Designing an antibody Fv against a DUF2642 protein

A surface that mixes charged and greasy side chains asks two things of a binder: cover the hydrocarbon, and give any buried polar group a partner in place of water. This site on a DUF2642 domain-containing protein from Syntrophomonadaceae posed that problem across strands, helix and loops.

Target sequence: MKSNKVSLWLRDDYQMLADYMVGNRVERILSLTETHIILLMEDNVIIKFSHLEDELIFDIELPPV

Starting Fv: VH: EVQLQQSGPDLVKPGASVKISCKTSGYDFTRSGMHWVKQSHGKSLEWIGGILTGSGKTSYNQKFKDKATMTVDKSSSTGYMELRSLTSEDSAVYYCTRSLSYRTFFATLNYWGQGTLVTVSS VL: DIQMTQTTSSLSASLGDRVTITCSASQGVDIDLNWYQQKPDGTVKLLIYYTDILVSGVPSRFSGSGSGTDYSLTISNLEPEDIATYYCQQNFGLPLTFGGGTKLEIK

Co-folded model of the target and the binder:
Amino acid sequence: MKSNKVSLWLRDDYQMLADYMVGNRVERILSLTETHIILLMEDNVIIKFSHLEDELIFDIELPPV
Amino acid sequence: EVQLQQSGPDLVKPGASVKISCKTSGYDFTRSGMHWVKQSHGKSLEWIGGILTGSGKTSYNQKFKDKATMTVDKSSSTGYMELRSLTSEDSAVYYCTRSLSYRTFFATLNYWGQGTLVTVSS
Amino acid sequence: DIQMTQTTSSLSASLGDRVTITCSASQGVDIDLNWYQQKPDGTVKLLIYYTDILVSGVPSRFSGSGSGTDYSLTISNLEPEDIATYYCQQNFGLPLTFGGGTKLEIK
Repeated sequence: MKSNKVSLWLRDDYQMLADYMVGNRVERILSLTETHIILLMEDNVIIKFSHLEDELIFDIELPPV
Repeated sequence: EVQLQQSGPDLVKPGASVKISCKTSGYDFTRSGMHWVKQSHGKSLEWIGGILTGSGKTSYNQKFKDKATMTVDKSSSTGYMELRSLTSEDSAVYYCTRSLSYRTFFATLNYWGQGTLVTVSS
Repeated sequence: DIQMTQTTSSLSASLGDRVTITCSASQGVDIDLNWYQQKPDGTVKLLIYYTDILVSGVPSRFSGSGSGTDYSLTISNLEPEDIATYYCQQNFGLPLTFGGGTKLEIK
């Protein structure tokens, strides 16, 4: 592995990602490119994974209320 | 309910500065992005920049990098944008907006403030 | 910068009409394309995000489509409350950019 160390910030990120993904279903794959994948979940949460400057990052977008 | 309440209109002289506030309620201020948008004379919208309210990281449209400064106050759930060295070209309505994204500066802008009119006159 | 173009700046239509507003990008924006409505009083709201996802509470007569560089917003069965200016916005590249707007008027 290029890095075997998980930052302290990744612990909170893991929990946040798990809160929205574990036990949830993917409704649609909105986009797949060489640098990102965007998932629409069945509860309209959007989860985006991106490759940015040698890092895997994610974002979570809650539906507009 | 989500609300973004902006400060009132400003009439200012060339060369001065203004600071626009955007007080928020109804959502977790620290887990979203706040973005600022300029609209001149009812024309097209221009993205000024965004601030990730949890980390304080900023991204500016290069056009506005020397004009605008975005800041946040987490304790009051309020964002600010200061415009400096004002000219007549800065006369516009300025909006604060909430991004669905909180980790990147890409934005779907799902809630908008009411806008703040800035008028620069001599 | 990715330029967004709405070639129709003003559009006049009758109640009950089907209206299509177009938006093109200077390069592909994948499906990262949003639509906003600005009412005459200046109020702005998100209608559609990621090309075709309708915001909850937005009437089902609004729909979006497109891919690559070419996108459209369709309003079926036009109603008086639809008097507004409509903007597209790309979310694929920074800086974020908007189309010039299409003002919709009802005869």

Binder residues carry HC (heavy chain) or LC (light chain), and all others belong to the target. Numbering is sequential along each chain. Every structure and outcome here reflects a model's prediction, not a laboratory measurement.

Trial 1. LC I31->V + LC I53->L improved predicted binding over the start. The shorter LC V31 kept target L30 but let go of S31, while LC L53 kept L40 and left L30. These lost contacts did not explain the gain. The pair became the working design.

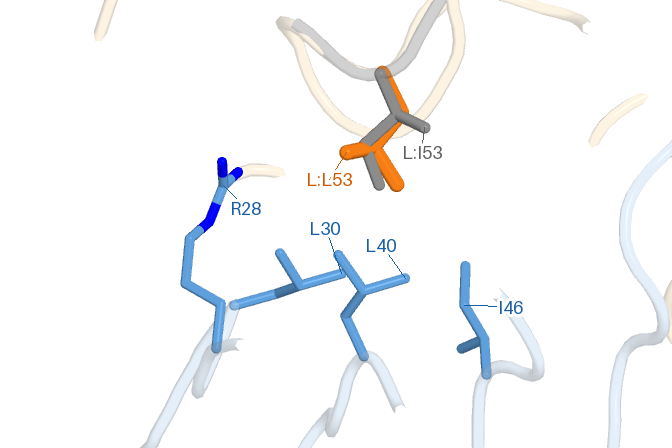
LC I53->L near target L30 and L40, with the old side chain gray, the new one orange and target residues blue. Each close-up shows one of several predicted models, with close polar atoms joined by dashes; some don't hold up in repeat predictions, and the text doesn't count them.

Trial 2. HC Y111->F + LC Y49->F + LC Y50->G was a large loss for predicted binding. The variant could not be placed reliably. LC Y50 had covered target L30, I38 and I46 and hydrogen-bonded to K48 and E61, so removing its side chain was a plausible cause. However, the tyrosines beside target V65 and P64 lost their hydroxyls too.

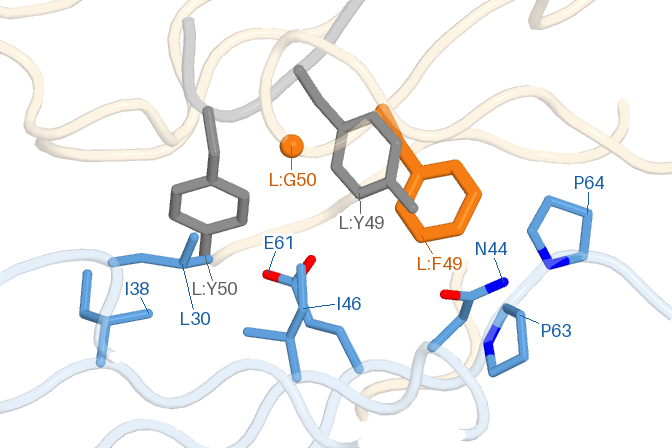
LC Y49->F + LC Y50->G near target L30, I46, E61 and P64.

Trial 3. Once LC D30->Y + LC Y49->I was made, the modelled interaction was undermined. LC Y30 traded hydrogen bonds to target S31 and H36 for contact with T33. LC I49 only grazed I46, where the ring had rested on both I46 and P64. Either change could have been responsible.

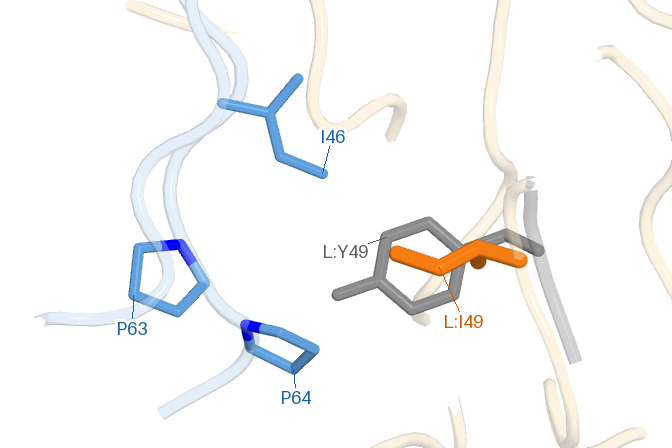
LC Y49->I near target I46, P63 and P64.

Trial 4. For predicted binding, HC N110->A + LC V31->A was essentially inconsequential. The alanines hardly reached target P64 and L30, suggesting that neither original contact was essential, though new packing by HC Y102 and HC Y111 may have compensated. Neither mutation was kept.

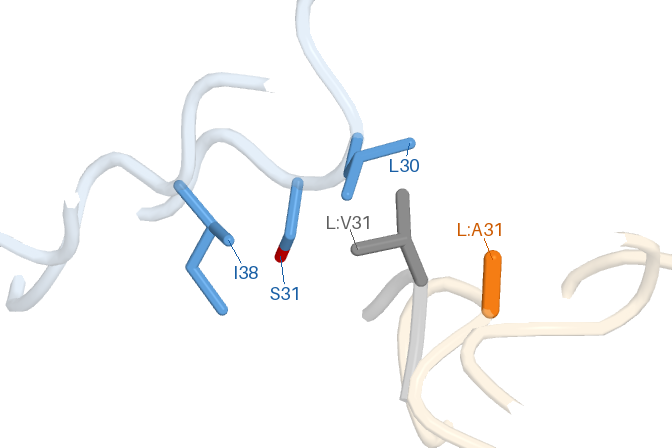
LC V31->A near target L30, S31 and I38.

Trial 5. The HC S101->P + LC Y49->G variant showed a large loss in computed binding relative to the working design. No dependable pose emerged. Proline removed the hydroxyl that had bonded to target D59 and may have distorted CDR-H3, while glycine removed the ring lying against I46 and P64.

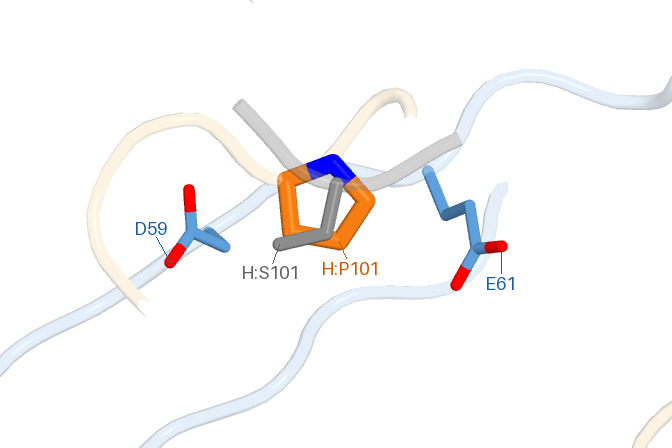
HC S101->P near target D59 and E61.

Trial 6. The predicted outcome for HC S101->Y + LC D30->Q, against the working design, was a heavy loss. The original residues had hydrogen-bonded to target D59, S31 and H36. Tyrosine may have been too bulky beside D59, but the new complex was too uncertain to show this.

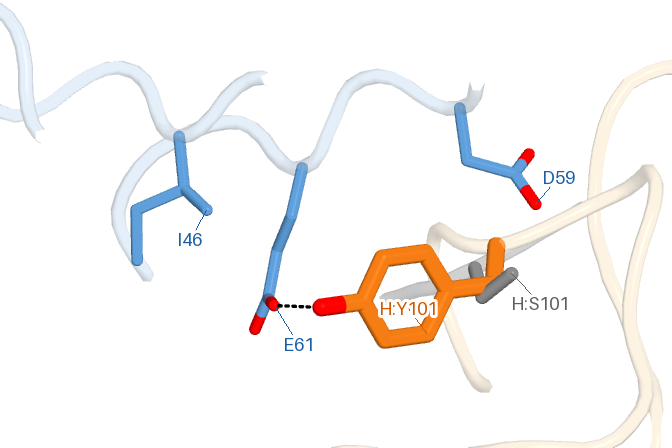
HC S101->Y near target I46, D59 and E61.

Trial 7. LC Y50->E + LC L53->E sharply weakened predicted binding. Both original side chains had covered hydrophobic target residues, among them L30, L40 and I46. The new geometry was unresolved, but carboxylates would probably be costly to bury there, especially near the acidic E61.

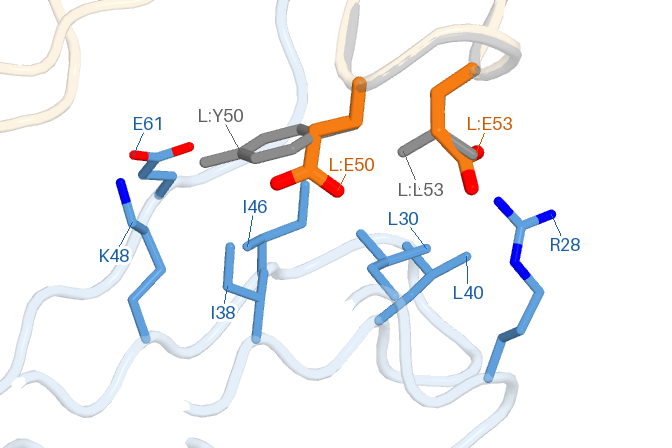
LC Y50->E + LC L53->E, overlaid on the earlier pose, near target L30, L40, I46 and E61.

Trial 8. HC G54->R + HC S101->G was a gain for predicted binding. From a CDR-H2 position with no steady contact before, HC R54 lay against target W9 and formed a salt bridge with D13. HC G101 gave up a hydrogen bond to D59, while HC R103 and HC T104 gained packing. The new charge pair, a more flexible loop or both may have helped. Both mutations entered the working design.

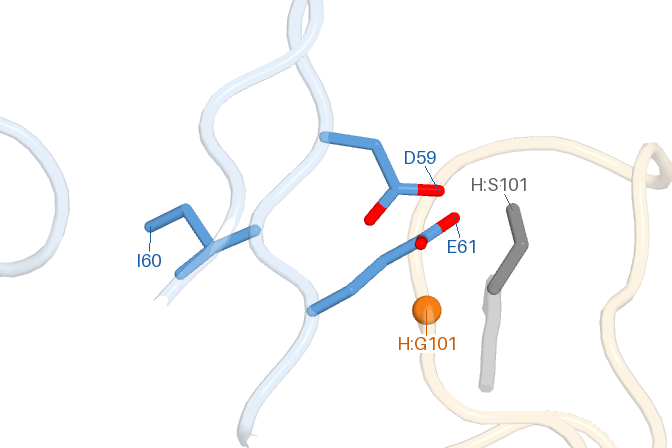
HC S101->G near target D59, I60 and E61.

Trial 9. Once HC R54->G + HC G101->S + LC V31->I was made, the predicted interaction was weakened. These reversions gave HC S101 hydrogen bonds to target D59 and E61 and returned LC I31 to S31, but removed the arginine's hold on W9 and D13. The restored contacts apparently could not make up the difference.

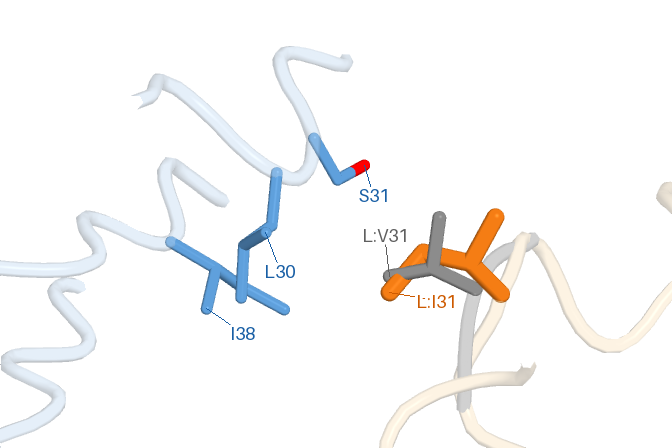
LC V31->I near target L30, S31 and I38.

Trial 10. For modelled binding, HC Y102->W + HC A107->G + HC N110->S was beneficial. Tryptophan kept the tyrosine's contacts with target D13, M16, D59 and I60, while HC S110 eased away from P64. The new hydrogen bonds flanked the glycine: HC F106 reached K48 through its backbone, and HC T108 reached E61 through both backbone and side chain. Glycine may have let the loop settle, though its effect was not isolated. All three mutations were carried forward.

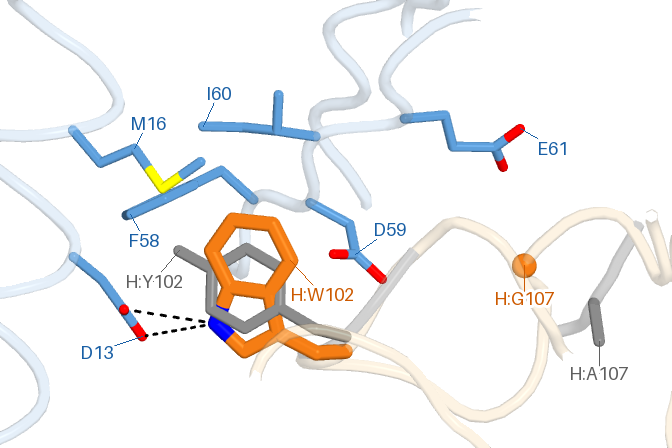
HC Y102->W + HC A107->G near target D13, M16, D59 and E61.

Trial 11. The HC S55->V + HC T104->D + LC D30->L variant fell far below the working design in predicted binding. HC T104 had touched target L52 and I57 and hydrogen-bonded to D59. Aspartate found a salt bridge with K48 but sat close to D59, probably repelling it. LC L30 also lost the bond to S31, and HC V55 lost a faint contact with W9.

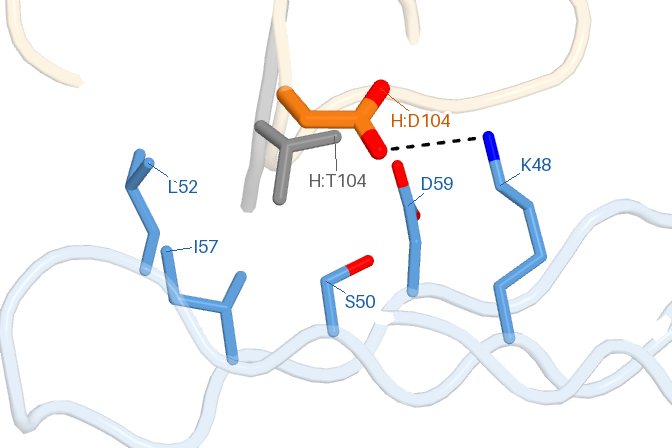
HC T104->D near target K48, L52, I57 and D59.

Trial 12. The computed outcome for HC F105->L + LC F92->S + LC L96->V was a wash. None of these positions touched the target consistently before or after, which probably explained the tolerance. The working design stayed unchanged.

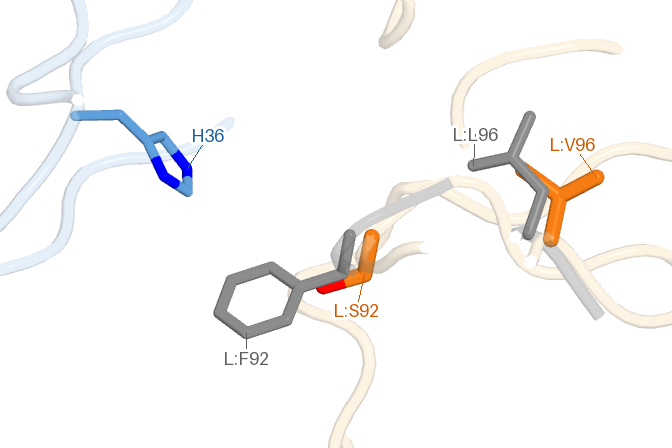
LC F92->S + LC L96->V with target H36.

Trial 13. HC L100->I + HC W102->R + HC T104->W greatly weakened predicted binding. No trustworthy arrangement was found. Arginine replaced the ring against target M16 and I60, tryptophan may have overfilled the threonine's place beside D59, and isoleucine reshaped the side chain that had met E61 and P64.

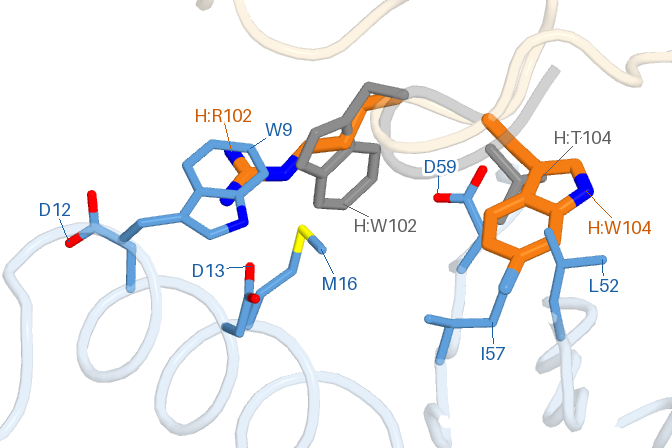
HC W102->R + HC T104->W near target D13, M16, I57 and D59.

Trial 14. HC T108->I + LC Y49->F + LC D52->L was a severe loss for modelled binding. Each mutation removed a polar group, including the HC T108 hydroxyl bonded to target E61 and the LC D52 carboxylate paired with R28. Those pairings were likely casualties, although the variant's placement was uncertain.

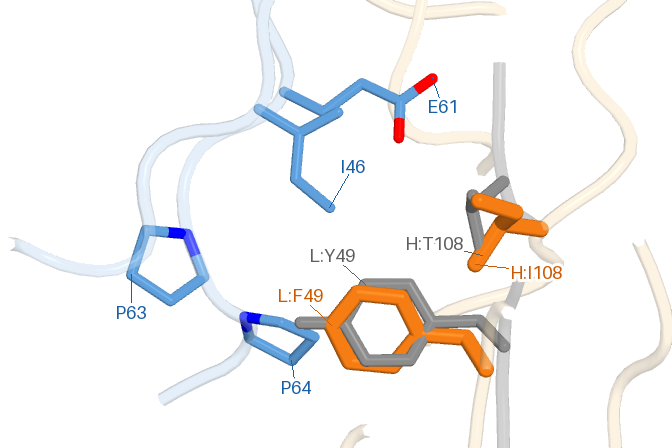
LC Y49->F + HC T108->I near target I46, E61 and P64.

Trial 15. Once HC R54->V + HC S55->G + HC T108->I was made, the predicted interaction was badly undermined. The HC R54 salt bridge to target D13 and the HC T108 hydrogen bonds to E61 disappeared, and HC W102 lost D13 as well. A new salt bridge from LC D32 to K48 apparently fell short of replacing them.

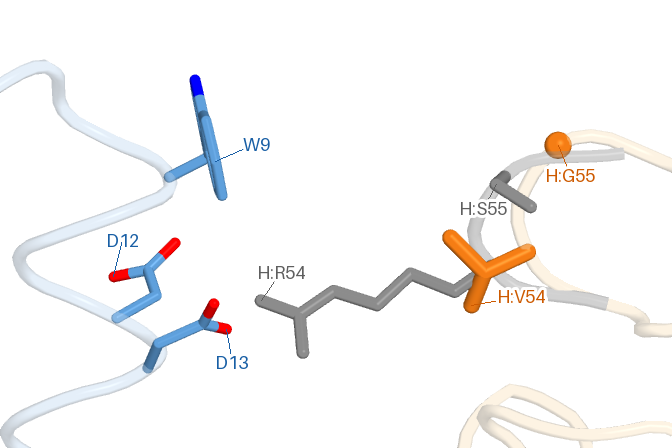
HC R54->V + HC S55->G near target W9, D12 and D13.

Trial 16. For predicted binding, HC L100->G + HC G101->L + LC L53->F was very harmful. It removed the leucine against target E61 and P64 while adding bulk beside D59 and L40. A gap in one place and crowding in others seemed possible, but there was no reliable structure to check.

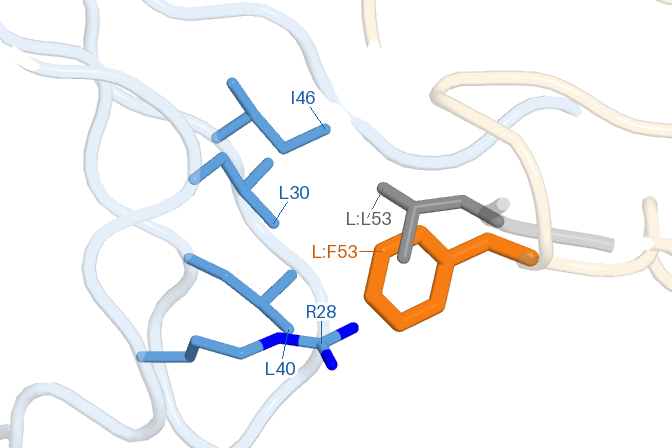
LC L53->F near target R28, L30, L40 and I46.

Trial 17. The HC L100->G + HC G101->S + HC W102->Y variant showed a loss in computed binding relative to the working design. HC G100 exchanged packing on target E61 and P64 for a backbone hydrogen bond with L62. HC S101 bonded to D59, but HC Y102 and HC T104 lacked the earlier backbone bonds to that residue, suggesting a less well seated loop.

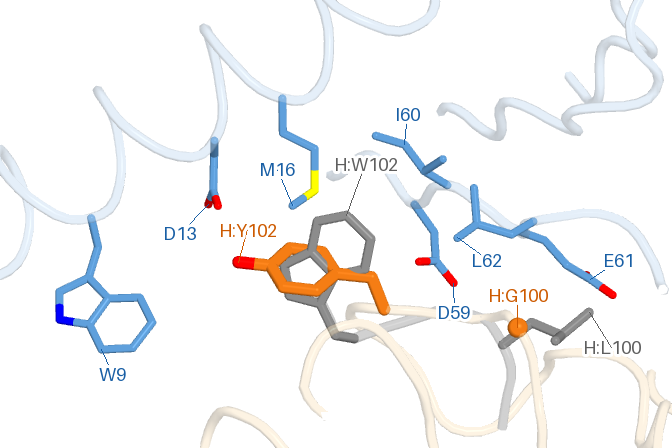
HC W102->Y + HC L100->G near target D13, M16, D59 and L62.

Trial 18. The predicted outcome for HC Y111->V + LC V31->Y + LC F92->I was a large loss. HC V111 lost the tyrosine's packing and hydrogen bond at target V65, and LC Y31, despite its size, only brushed L30. LC I92 picked up H36, but LC Y50 no longer packed against E61. The lost hold on the target's tail was one plausible cause.

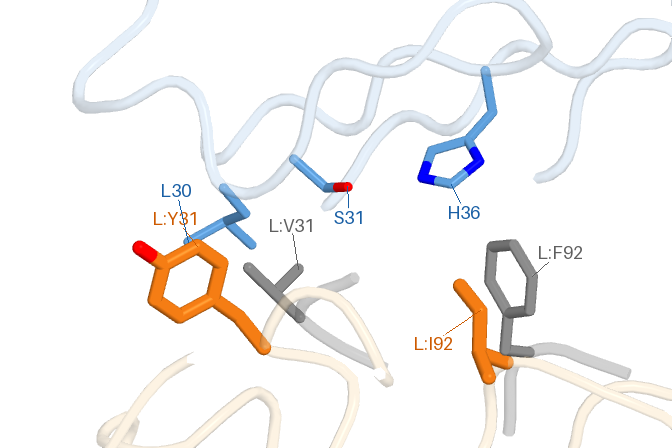
LC V31->Y + LC F92->I near target L30, S31 and H36.

The best design overall came from trial 10 and carried HC G54->R + HC S101->G + HC Y102->W + HC A107->G + HC N110->S + LC I31->V + LC I53->L. Its predicted binding was far better than that of the start, with moderate confidence in the interface.

Final Fv: VH: EVQLQQSGPDLVKPGASVKISCKTSGYDFTRSGMHWVKQSHGKSLEWIGGILTRSGKTSYNQKFKDKATMTVDKSSSTGYMELRSLTSEDSAVYYCTRSLGWRTFFGTLSYWGQGTLVTVSS VL: DIQMTQTTSSLSASLGDRVTITCSASQGVDVDLNWYQQKPDGTVKLLIYYTDLLVSGVPSRFSGSGSGTDYSLTISNLEPEDIATYYCQQNFGLPLTFGGGTKLEIK

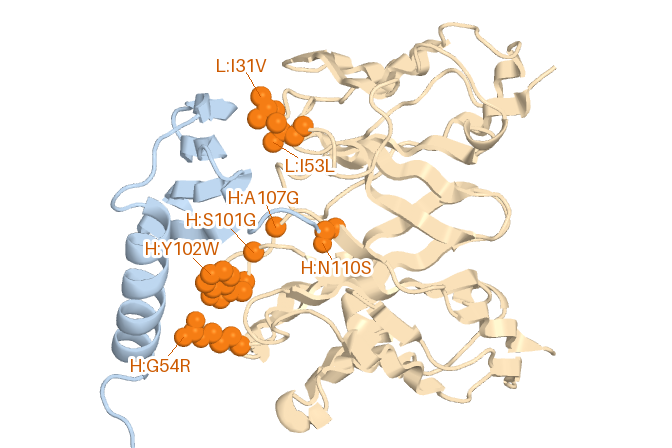
The final complex, with the target pale blue, the binder pale orange and side chains that differ from the start as orange spheres.

What did this target want? Mutations always came in groups, so preferences at single positions remain inferences. The predictions favored a heavy chain that supplied partners for the target's acids: arginines at HC 54 and HC 103 for D13, and small hydroxyl-bearing threonines at HC 104 and HC 108 for D59 and E61, supported by backbone hydrogen bonds. Glycines at HC 101 and HC 107 accompanied gains. Around this polar core, the favored packing came from tryptophan at HC 102 against M16 and I60, leucine at HC 100 against P64, and tyrosine at HC 111 against V65.

On the light chain, the predictions favored tyrosines at LC 49 and LC 50 over the hydrophobic patch around target I46, with the latter also bonding to K48 and E61. Modest aliphatic side chains suited LC 31 and LC 53, while aspartates at LC 30 and LC 52 met S31 and R28.

The predictions disfavored combinations that put bulk or proline at HC 101, placed acids beside target D59 or over the hydrophobic patch, stripped away interface rings, or replaced paired polar groups with hydrocarbon.